Client: I have a nanobody designed against a protein listed as Pathogenicity locus, possibly just one domain of it. How does it sit?

The target: MQQRTALPFPPPSRYIPPMSKTESIRNLKRIPGVGPSLSEDLYRLGFTSVSALADQDPQAMYDRLMELEGCHVDRCVLYVFRCAVYFASETQHDPARLKWWNWKDQS

The starting binder: QWQLVESGGGLVQAGGSLRLSCTASGFDLDYYFGGWYRQTAGNEREWVAFIYFFNITHYADSVKGRFTISRDNAKNTVYLQMNSLKPEDTAVYYCATWEPGDEDNPSWGQGTPVTVSS

Predicted starting complex, target first:
């Protein structure tokens, strides 16, 4: 049993950043290829909205998710994250680049 | 044992600066989100600043542009740099951490008092 140095403190439900978890999940689902499971994963990584993904590093996001899960995560999640960062970073989008499978490893 | 220890509070004149530190022991802060709250006498604790992964930060409107939250995972520490302090910033400041997705169950430090005199 771990010892804590502070007394319990009820969470301030109104003072958490400007979106609730439910609103954040709904916002994140706007990303192509992001459904209930991946929106939860993005939220667990700290992304409370699509705009928070702008200019992020998809590889770092994928690596951190595997650290949080403690196991391998399907590599297609990395491809979805690449697409998600593109989606969030640009104001106009090439329709082909909104297809997450077009972000697979190619050199 | 798991502990959060705040330090850096004290008395400062309006316009001055303080840096608060929150050091975790017994667990790796790198896997947690961090934040600072403050409480004035007779009032509920209010949110001040949060830090998530990937340099994602959030600030209460009353402190934006004056306060900066940061973390140093090598030192297992979250910081709150408070600049341009006002008497209204006088409060006991509490560090909090929580697991991703479990924001309703934070762990708290004991608090560090900050007094800003006019």
């Amino acid at each position: 049993m771990q010892q804590r140095t502070a007394l319990p403190f009820p969470p301030p439900s109104r003072y958490i950043p400007p979106m609730s978890k439910t609103e954040s999940i709904r916002n994140l689902k706007r990303i192509p290829g992001v459904g209930p499971s991946l929106s939860e994963d993005l939220y667990r990584l700290g992304f409370t909205s699509v705009s928070a993904l702008a200019d992020q590093d998809p590889q770092a996001m994928y690596d951190r998710l595997m650290e949080l899960e403690g196991c391998h995560v399907d590599r297609c999640v990395l491809y979805v994250f690449r697409c998600a960062v593109y989606f969030a970073s640009e104001t106009q989008h090439d329709p082909a680049r909104l297809k997450w499978w077009n972000w697979k490893d190619q050199s | 044992q798991w502990q959060l220890v705040e330090s850096g509070g004290g008395l400062v004149q309006a316009g001055g600066s303080l840096r608060l530190s929150c050091t975790a022991s017994g667990f790796d802060l790198d896997y947690y989100f961090g934040g600072w709250y403050r409480q004035t006498a007779g009032n509920e604790r209010e949110w001040v600043a949060f830090i998530y992964f990937f340099n994602i930060t959030h600030y209460a409107d009353s402190v934006k542009g004056r306060f900066t939250i940061s973390r140093d995972n090598a030192k297992n520490t979250v910081y709150l740099q408070m600049n341009s302090l006002k008497p209204e910033d006088t409060a006991v400041y509490y560090c909090a951490t929580w697991e991703p997705g479990d924001e309703d169950n934070p762990s708290w430090g004991q608090g560090t008092p900050v007094t800003v005199s006019s």

Consultant: All the structures and outcomes here are computed, and none has been measured. Numbering runs sequentially along each chain, without an antibody scheme.

The binder's CDR2 lies on a largely hydrophobic patch: F54 nestles among target L45, F47, A60, M61 and R64, while F53 meets target L45, R64 and L68. In CDR1, F33 covers target L45 and G46, and D30 makes a salt bridge and a backbone hydrogen bond with target R64. CDR3 reaches target Y43, R44 and R4, and the framework rests against the target's proline-rich N-terminal stretch.

Client: Tell me whether Y31→F in the binder affects binding.

Consultant: It doesn't appear to in the prediction. With or without its hydroxyl, this CDR1 ring only grazes target R64, E67 and L68, so the hydroxyl probably contributes little. The starting design remains the running best.

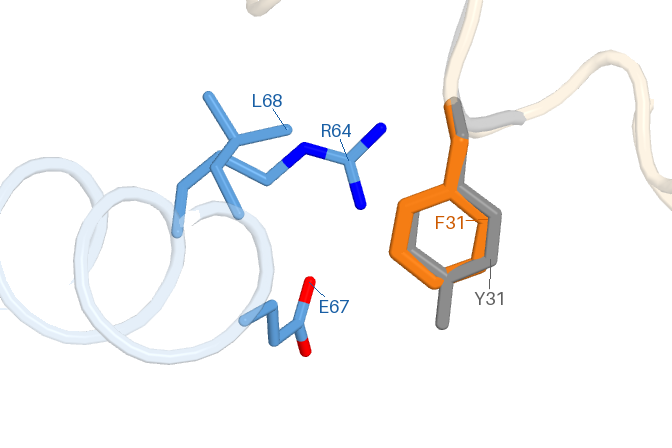
Y31→F near target R64, E67 and L68, with the old side chain gray, the new one orange and target residues blue. Throughout, dashed lines are the polar contacts of just the one model drawn; the text counts only contacts that most of the models share.

Client: What consequence do D30→S and Y52→L have together?

Consultant: Essentially none for predicted binding. Serine gives up the salt bridge to target R64 but keeps the backbone hydrogen bond and removes a like charge near target E67, effects that may cancel. In CDR2, leucine covers target G46 as tyrosine does, though the pose shifts. Neither substitution is kept.

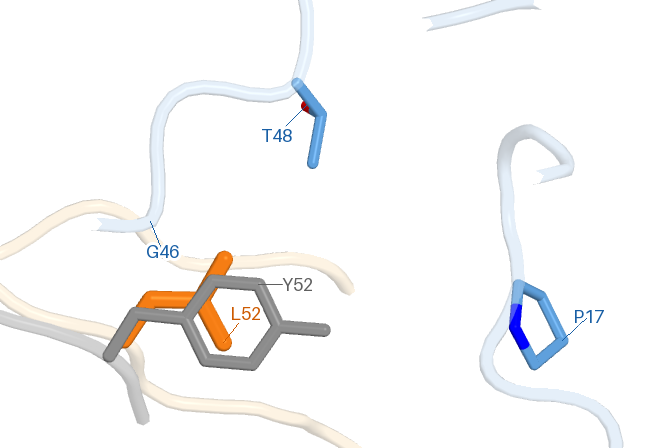
Y52→L beside target P17, G46 and T48.

Client: Give a verdict on D30→M with E103→Y: tighter, looser or the same?

Consultant: Much looser, as modelled. Methionine cannot replace the salt bridge to target R64, and CDR3 loses the glutamate that hydrogen-bonds to target Y43. The mutant has no reliable placement, so neither substitution can be singled out.

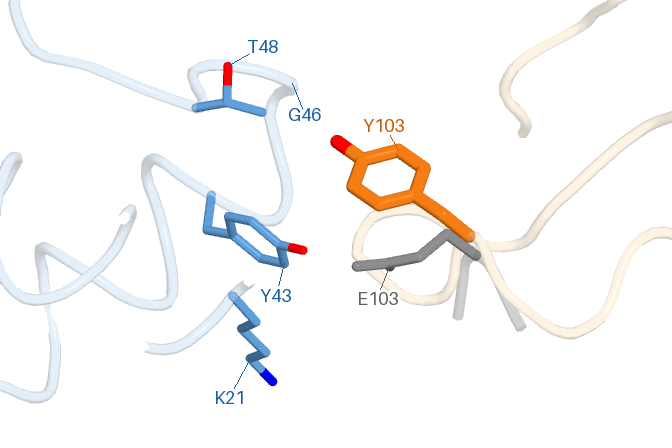
E103→Y with target K21, Y43, G46 and T48.

Client: How does F54→I change affinity?

Consultant: It is predicted to lower it sharply. The original ring fits among target L45, F47, A60, M61 and R64, whereas the mutant finds no convincing pose. Isoleucine is hydrophobic too, so the site probably needs the reach and flat shape of phenylalanine.

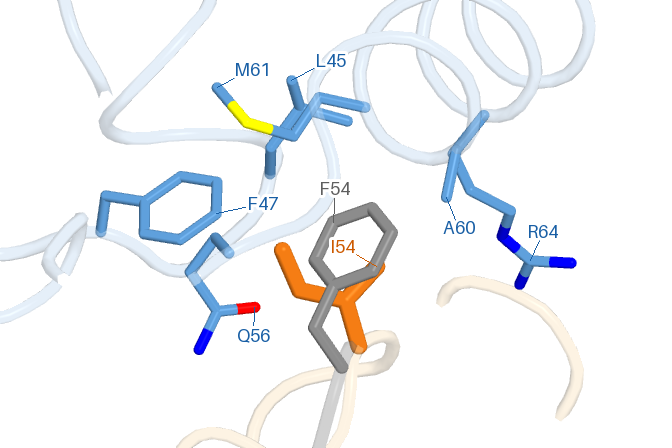
F54→I among target L45, F47, A60, M61 and R64.

Client: Does binding survive D104→E and S107→D intact?

Consultant: Yes, it is expected to stay about the same. In CDR3, position 107 trades a hydrogen bond to target R4 for packing and a salt bridge, while neither acid at 104 makes a lasting contact. Competition from water may limit what the new charge pair is worth. The running best is unchanged.

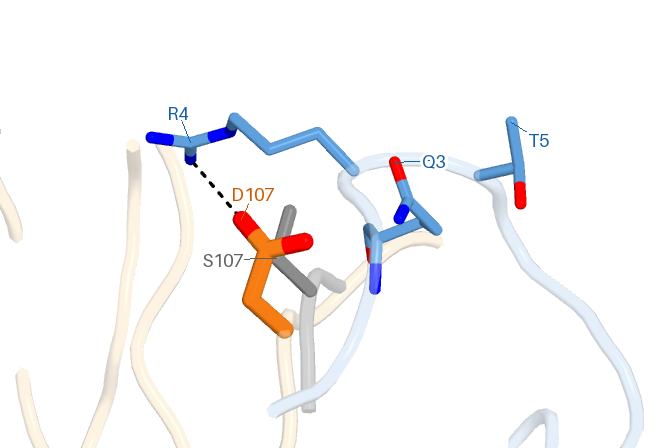
S107→D beside target Q3, R4 and T5.

Client: Tell me whether F53→I affects binding.

Consultant: It seems to: predicted binding weakens greatly. Phenylalanine spans target L45, R64 and L68, and the shorter, branched isoleucine plausibly cannot. The mutant's placement is too uncertain to show new contacts.

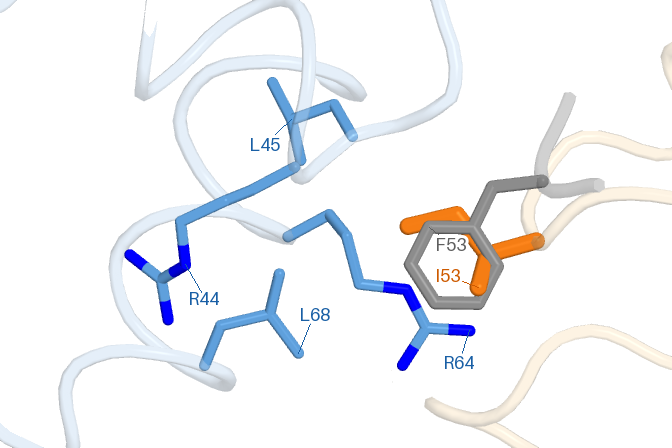
F53→I laid onto the earlier design's pose, with target R44, L45, R64 and L68.

Client: What does I56→V do to binding?

Consultant: Modelled binding becomes stronger. Valine is one carbon smaller and still touches target F47 from CDR2. Elsewhere, binder W47 and W108 gain contacts with target P18 and P12, respectively, so the trim may let the framework settle closer. This mutant becomes the running best.

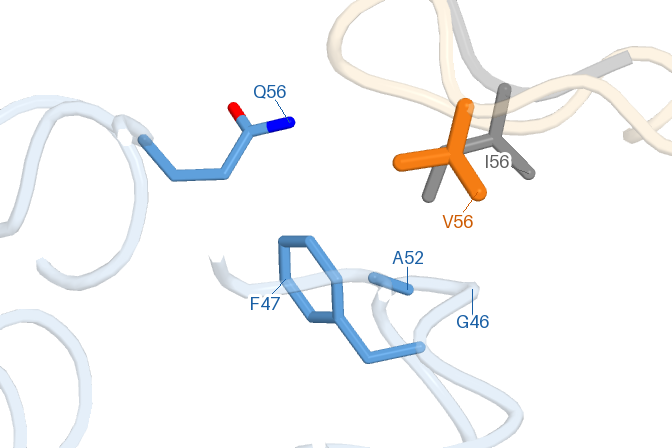
I56→V near target G46, F47, A52 and Q56.

Client: Tighter, looser or the same with F33→Y?

Consultant: Far looser by prediction. Phenylalanine lies against target L45 and G46, and adding a hydroxyl leaves no dependable pose. There may be neither room nor a hydrogen-bond partner for that polar tip.

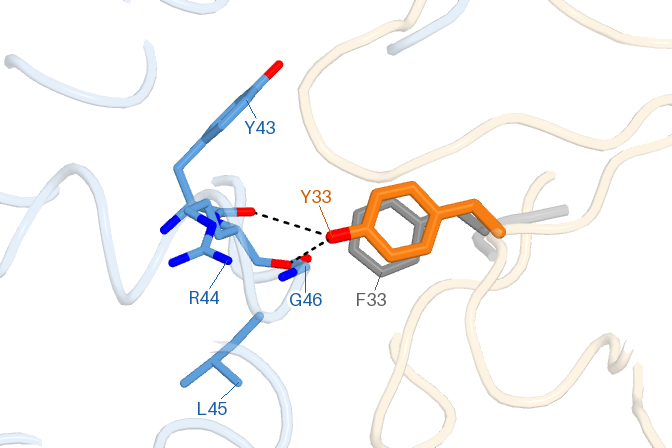
F33→Y beside target Y43, R44, L45 and G46.

Client: How does D104→E alone change affinity?

Consultant: Computed affinity stays about level. Aspartate only brushes target P11 and Y15, and glutamate holds no steady contact, which suggests a peripheral position. The substitution is not carried forward.

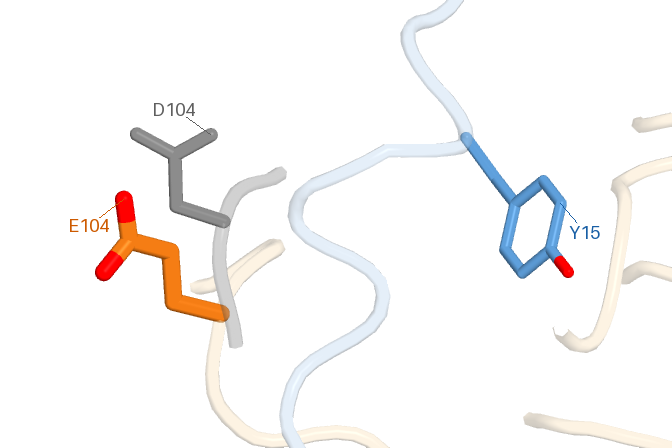
D104→E near target Y15.

Client: Does binding survive F33→L and Y52→N intact?

Consultant: Yes, and it is predicted to improve greatly. Leucine stays on target G46 while letting go of L45. Asparagine gives up tyrosine's contact with target T48, but still touches G46 and now hydrogen-bonds to its backbone. Binder F50 also closes onto that residue.

Glycine leaves its backbone accessible, which may suit a short polar partner with compact neighbours. The substitutions arrive together, so the credit cannot be divided, and both join V56 in the running best.

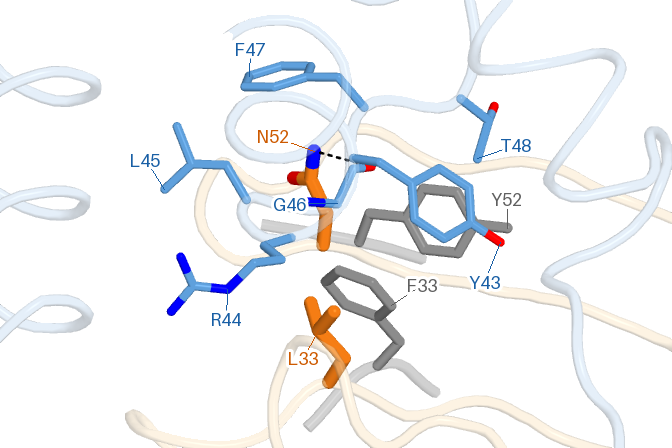
F33→L and Y52→N along the target stretch from Y43 to T48.

Client: Tell me whether F53→T with D104→G affects binding.

Consultant: It seems to: computed binding is much weaker, with no trustworthy pose. The binder loses its ring against target L45 and R64, plus a salt bridge that D104 makes to target R14 in the running best. The earlier isoleucine result points toward the ring, though glycine may also loosen CDR3.

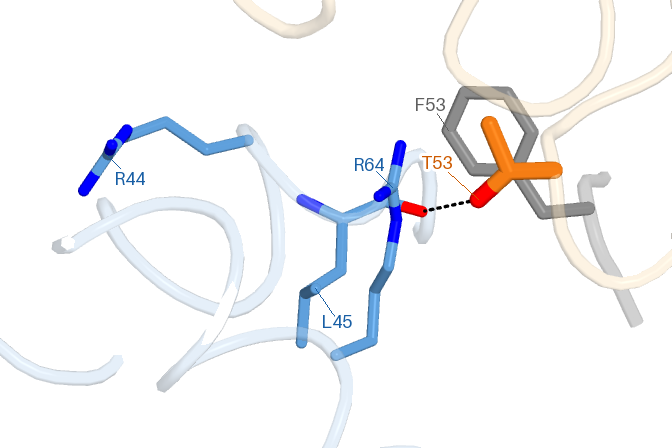
F53→T near target R44, L45 and R64.

Client: What follows from F53→Y together with P100→L?

Consultant: Predicted binding becomes far weaker. Tyrosine adds a hydroxyl to the ring lying on target L45 and R64, and leucine replaces a rigid CDR3 proline resting on target R44 and L68. Either could disturb the fit, and the mutant cannot be placed well enough to tell.

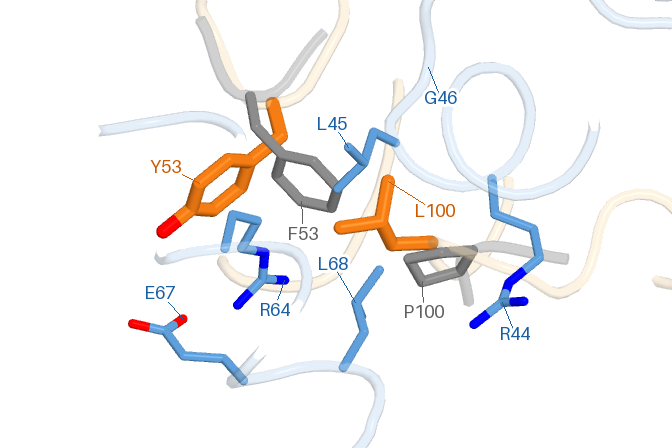
F53→Y and P100→L with target R44, L45, R64 and L68.

Client: Your verdict on D30→P with G101→R?

Consultant: Much looser in the model. Proline loses both the salt bridge and the backbone hydrogen bond to target R64, although binder Y31 picks up a backbone bond there. In CDR3, arginine hydrogen-bonds to the backbone of target L68 but brings positive charge near target R44, which glycine only skims. The lost pairing and added repulsion probably outweigh the gains.

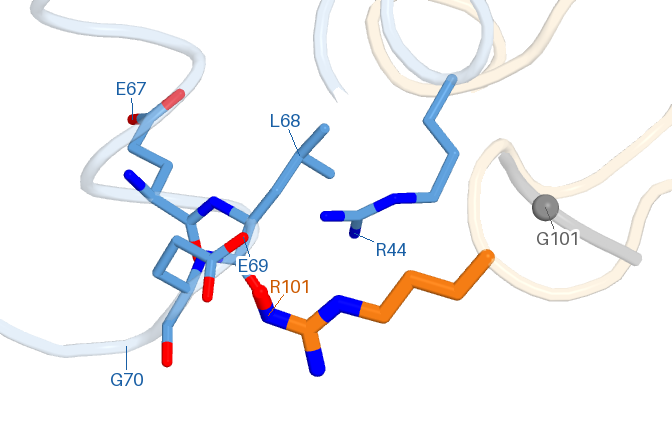
G101→R near target R44, E67, L68 and E69.

Client: How do V56→I and N105→D change affinity?

Consultant: They are expected to lower it greatly. Valine now touches target A52 and Q56, and isoleucine keeps only Q56. The pose shifts, taking binder F50 off target I16 and G46, and binder R45 off target F9. That fits the earlier preference for valine, but the new CDR3 charge could act indirectly, even though neither residue at 105 makes steady contact.

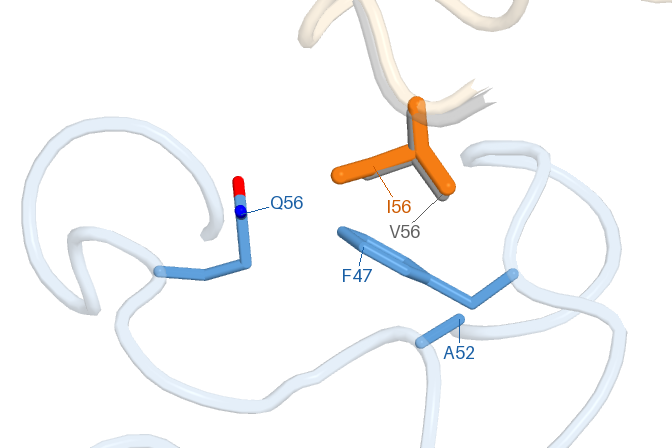
V56→I beside target F47, A52 and Q56.

Client: Does binding survive E103→P intact?

Consultant: Yes, and predicted binding improves. Glutamate's salt bridge to target K21 gives way to proline resting against target Y43. The backbone of binder G101 now hydrogen-bonds to target K21, and binder F53 regains target L68. Proline pairs well with aromatic rings and may stiffen CDR3 in a useful shape. This mutant becomes the running best.

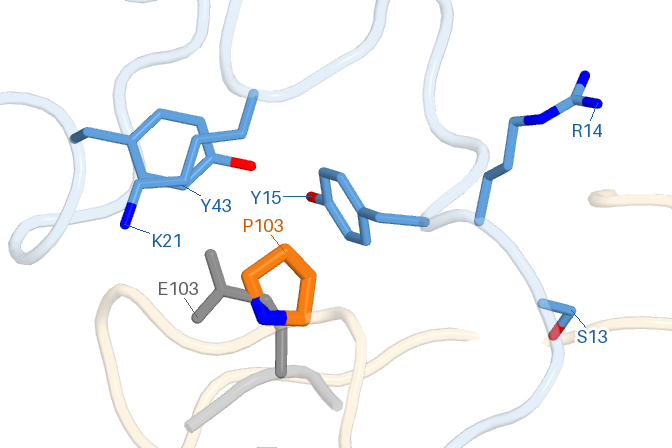
E103→P with target R14, Y15, K21 and Y43.

Client: Tell me whether D30→F with L33→K affects binding.

Consultant: It seems to: modelled binding weakens severely, and no clear pose emerges. Phenylalanine cannot form the salt bridge to target R64, and lysine puts a charge where leucine covers target G46. Burying that charge could be costly, but the two effects are not separated.

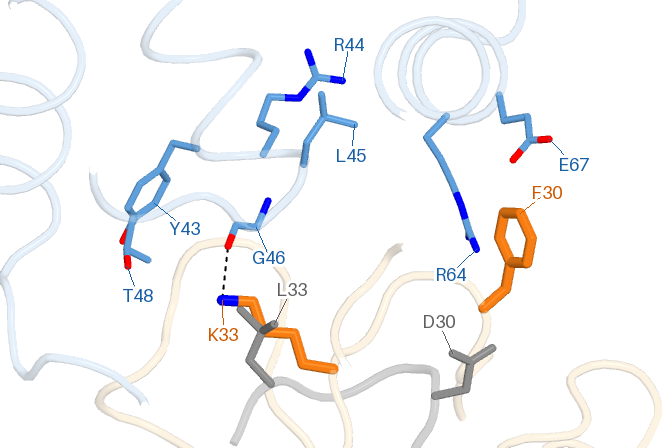
D30→F and L33→K with target R44, L45, G46, R64 and E67.

Client: What consequence do F50→Y and G101→D have?

Consultant: Computed binding becomes much weaker. In CDR2, tyrosine trades target P17 for I16, stays on G46 and hydrogen-bonds to its backbone. Aspartate swaps glycine's backbone bond to target K21 for a salt bridge with target R44. Those contacts look reasonable and don't explain the drop, though the pose shifts and binder F53 leaves target L68.

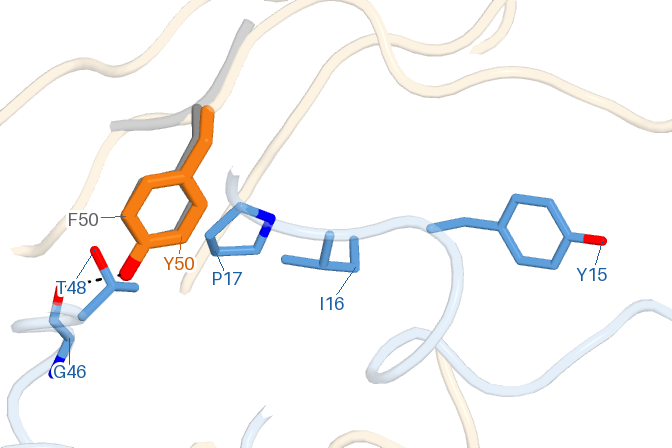
F50→Y near target I16, P17, G46 and T48.

Client: And D104→E on the present running best: tighter, looser or the same?

Consultant: About the same, by prediction. Aspartate lightly touches target P11, S13, R14 and Y15, and glutamate only Y15. The pose shifts, but the length of this acid again seems unimportant, and aspartate stays.

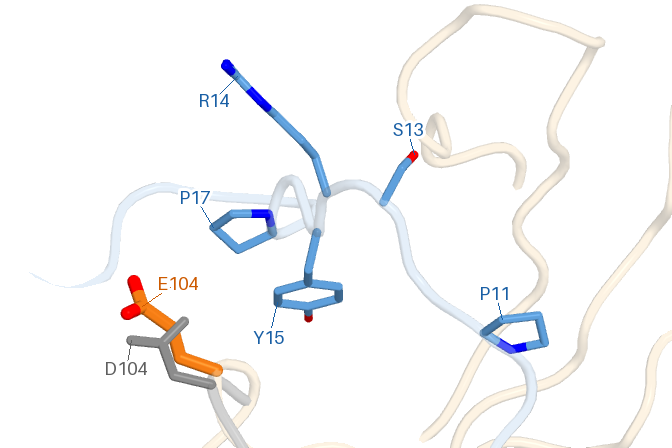
D104→E near target P11, S13, R14 and Y15.

Client: Which design is best overall?

Consultant: The one carrying F33→L, Y52→N, I56→V and E103→P. It is predicted to bind far better than the start, with a confidently modelled interface.

Its sequence: QWQLVESGGGLVQAGGSLRLSCTASGFDLDYYLGGWYRQTAGNEREWVAFINFFNVTHYADSVKGRFTISRDNAKNTVYLQMNSLKPEDTAVYYCATWEPGDPDNPSWGQGTPVTVSS

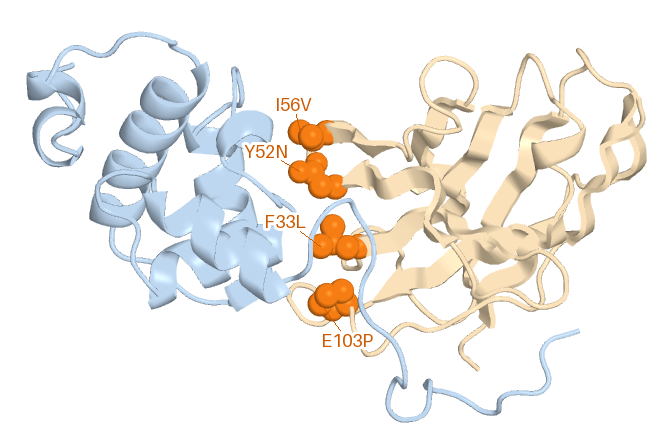
The whole final complex, with the target pale blue, the binder pale orange and side chains that differ from the start as orange spheres.

Client: So what does this target want from a binder?

Consultant: The predictions favor phenylalanines at binder positions 53 and 54, covering the patch around target L45, F47, M61, R64 and L68. Around target G46, they favor binder L33 and N52 as a pair, one compact and nonpolar, the other bonding to the backbone, with F50 alongside. Valine is preferred to isoleucine at binder position 56.

In CDR3, they favor P100 against target R44 and L68, G101 offering its backbone to target K21, and P103 against target Y43. Binder W47 covers target P17 and P18, and binder D30 holds target R64, although a mutant with serine there keeps the backbone bond and fares about as well.

They argue against isoleucine at binder positions 53 or 54 and tyrosine at 33, each very costly alone. Charges at 33 or 101 and nonpolar residues at 30 also look risky, though that evidence comes only from paired substitutions. Conservative changes at 31 and 104 matter little, and an extra salt bridge is no guarantee of tighter predicted binding.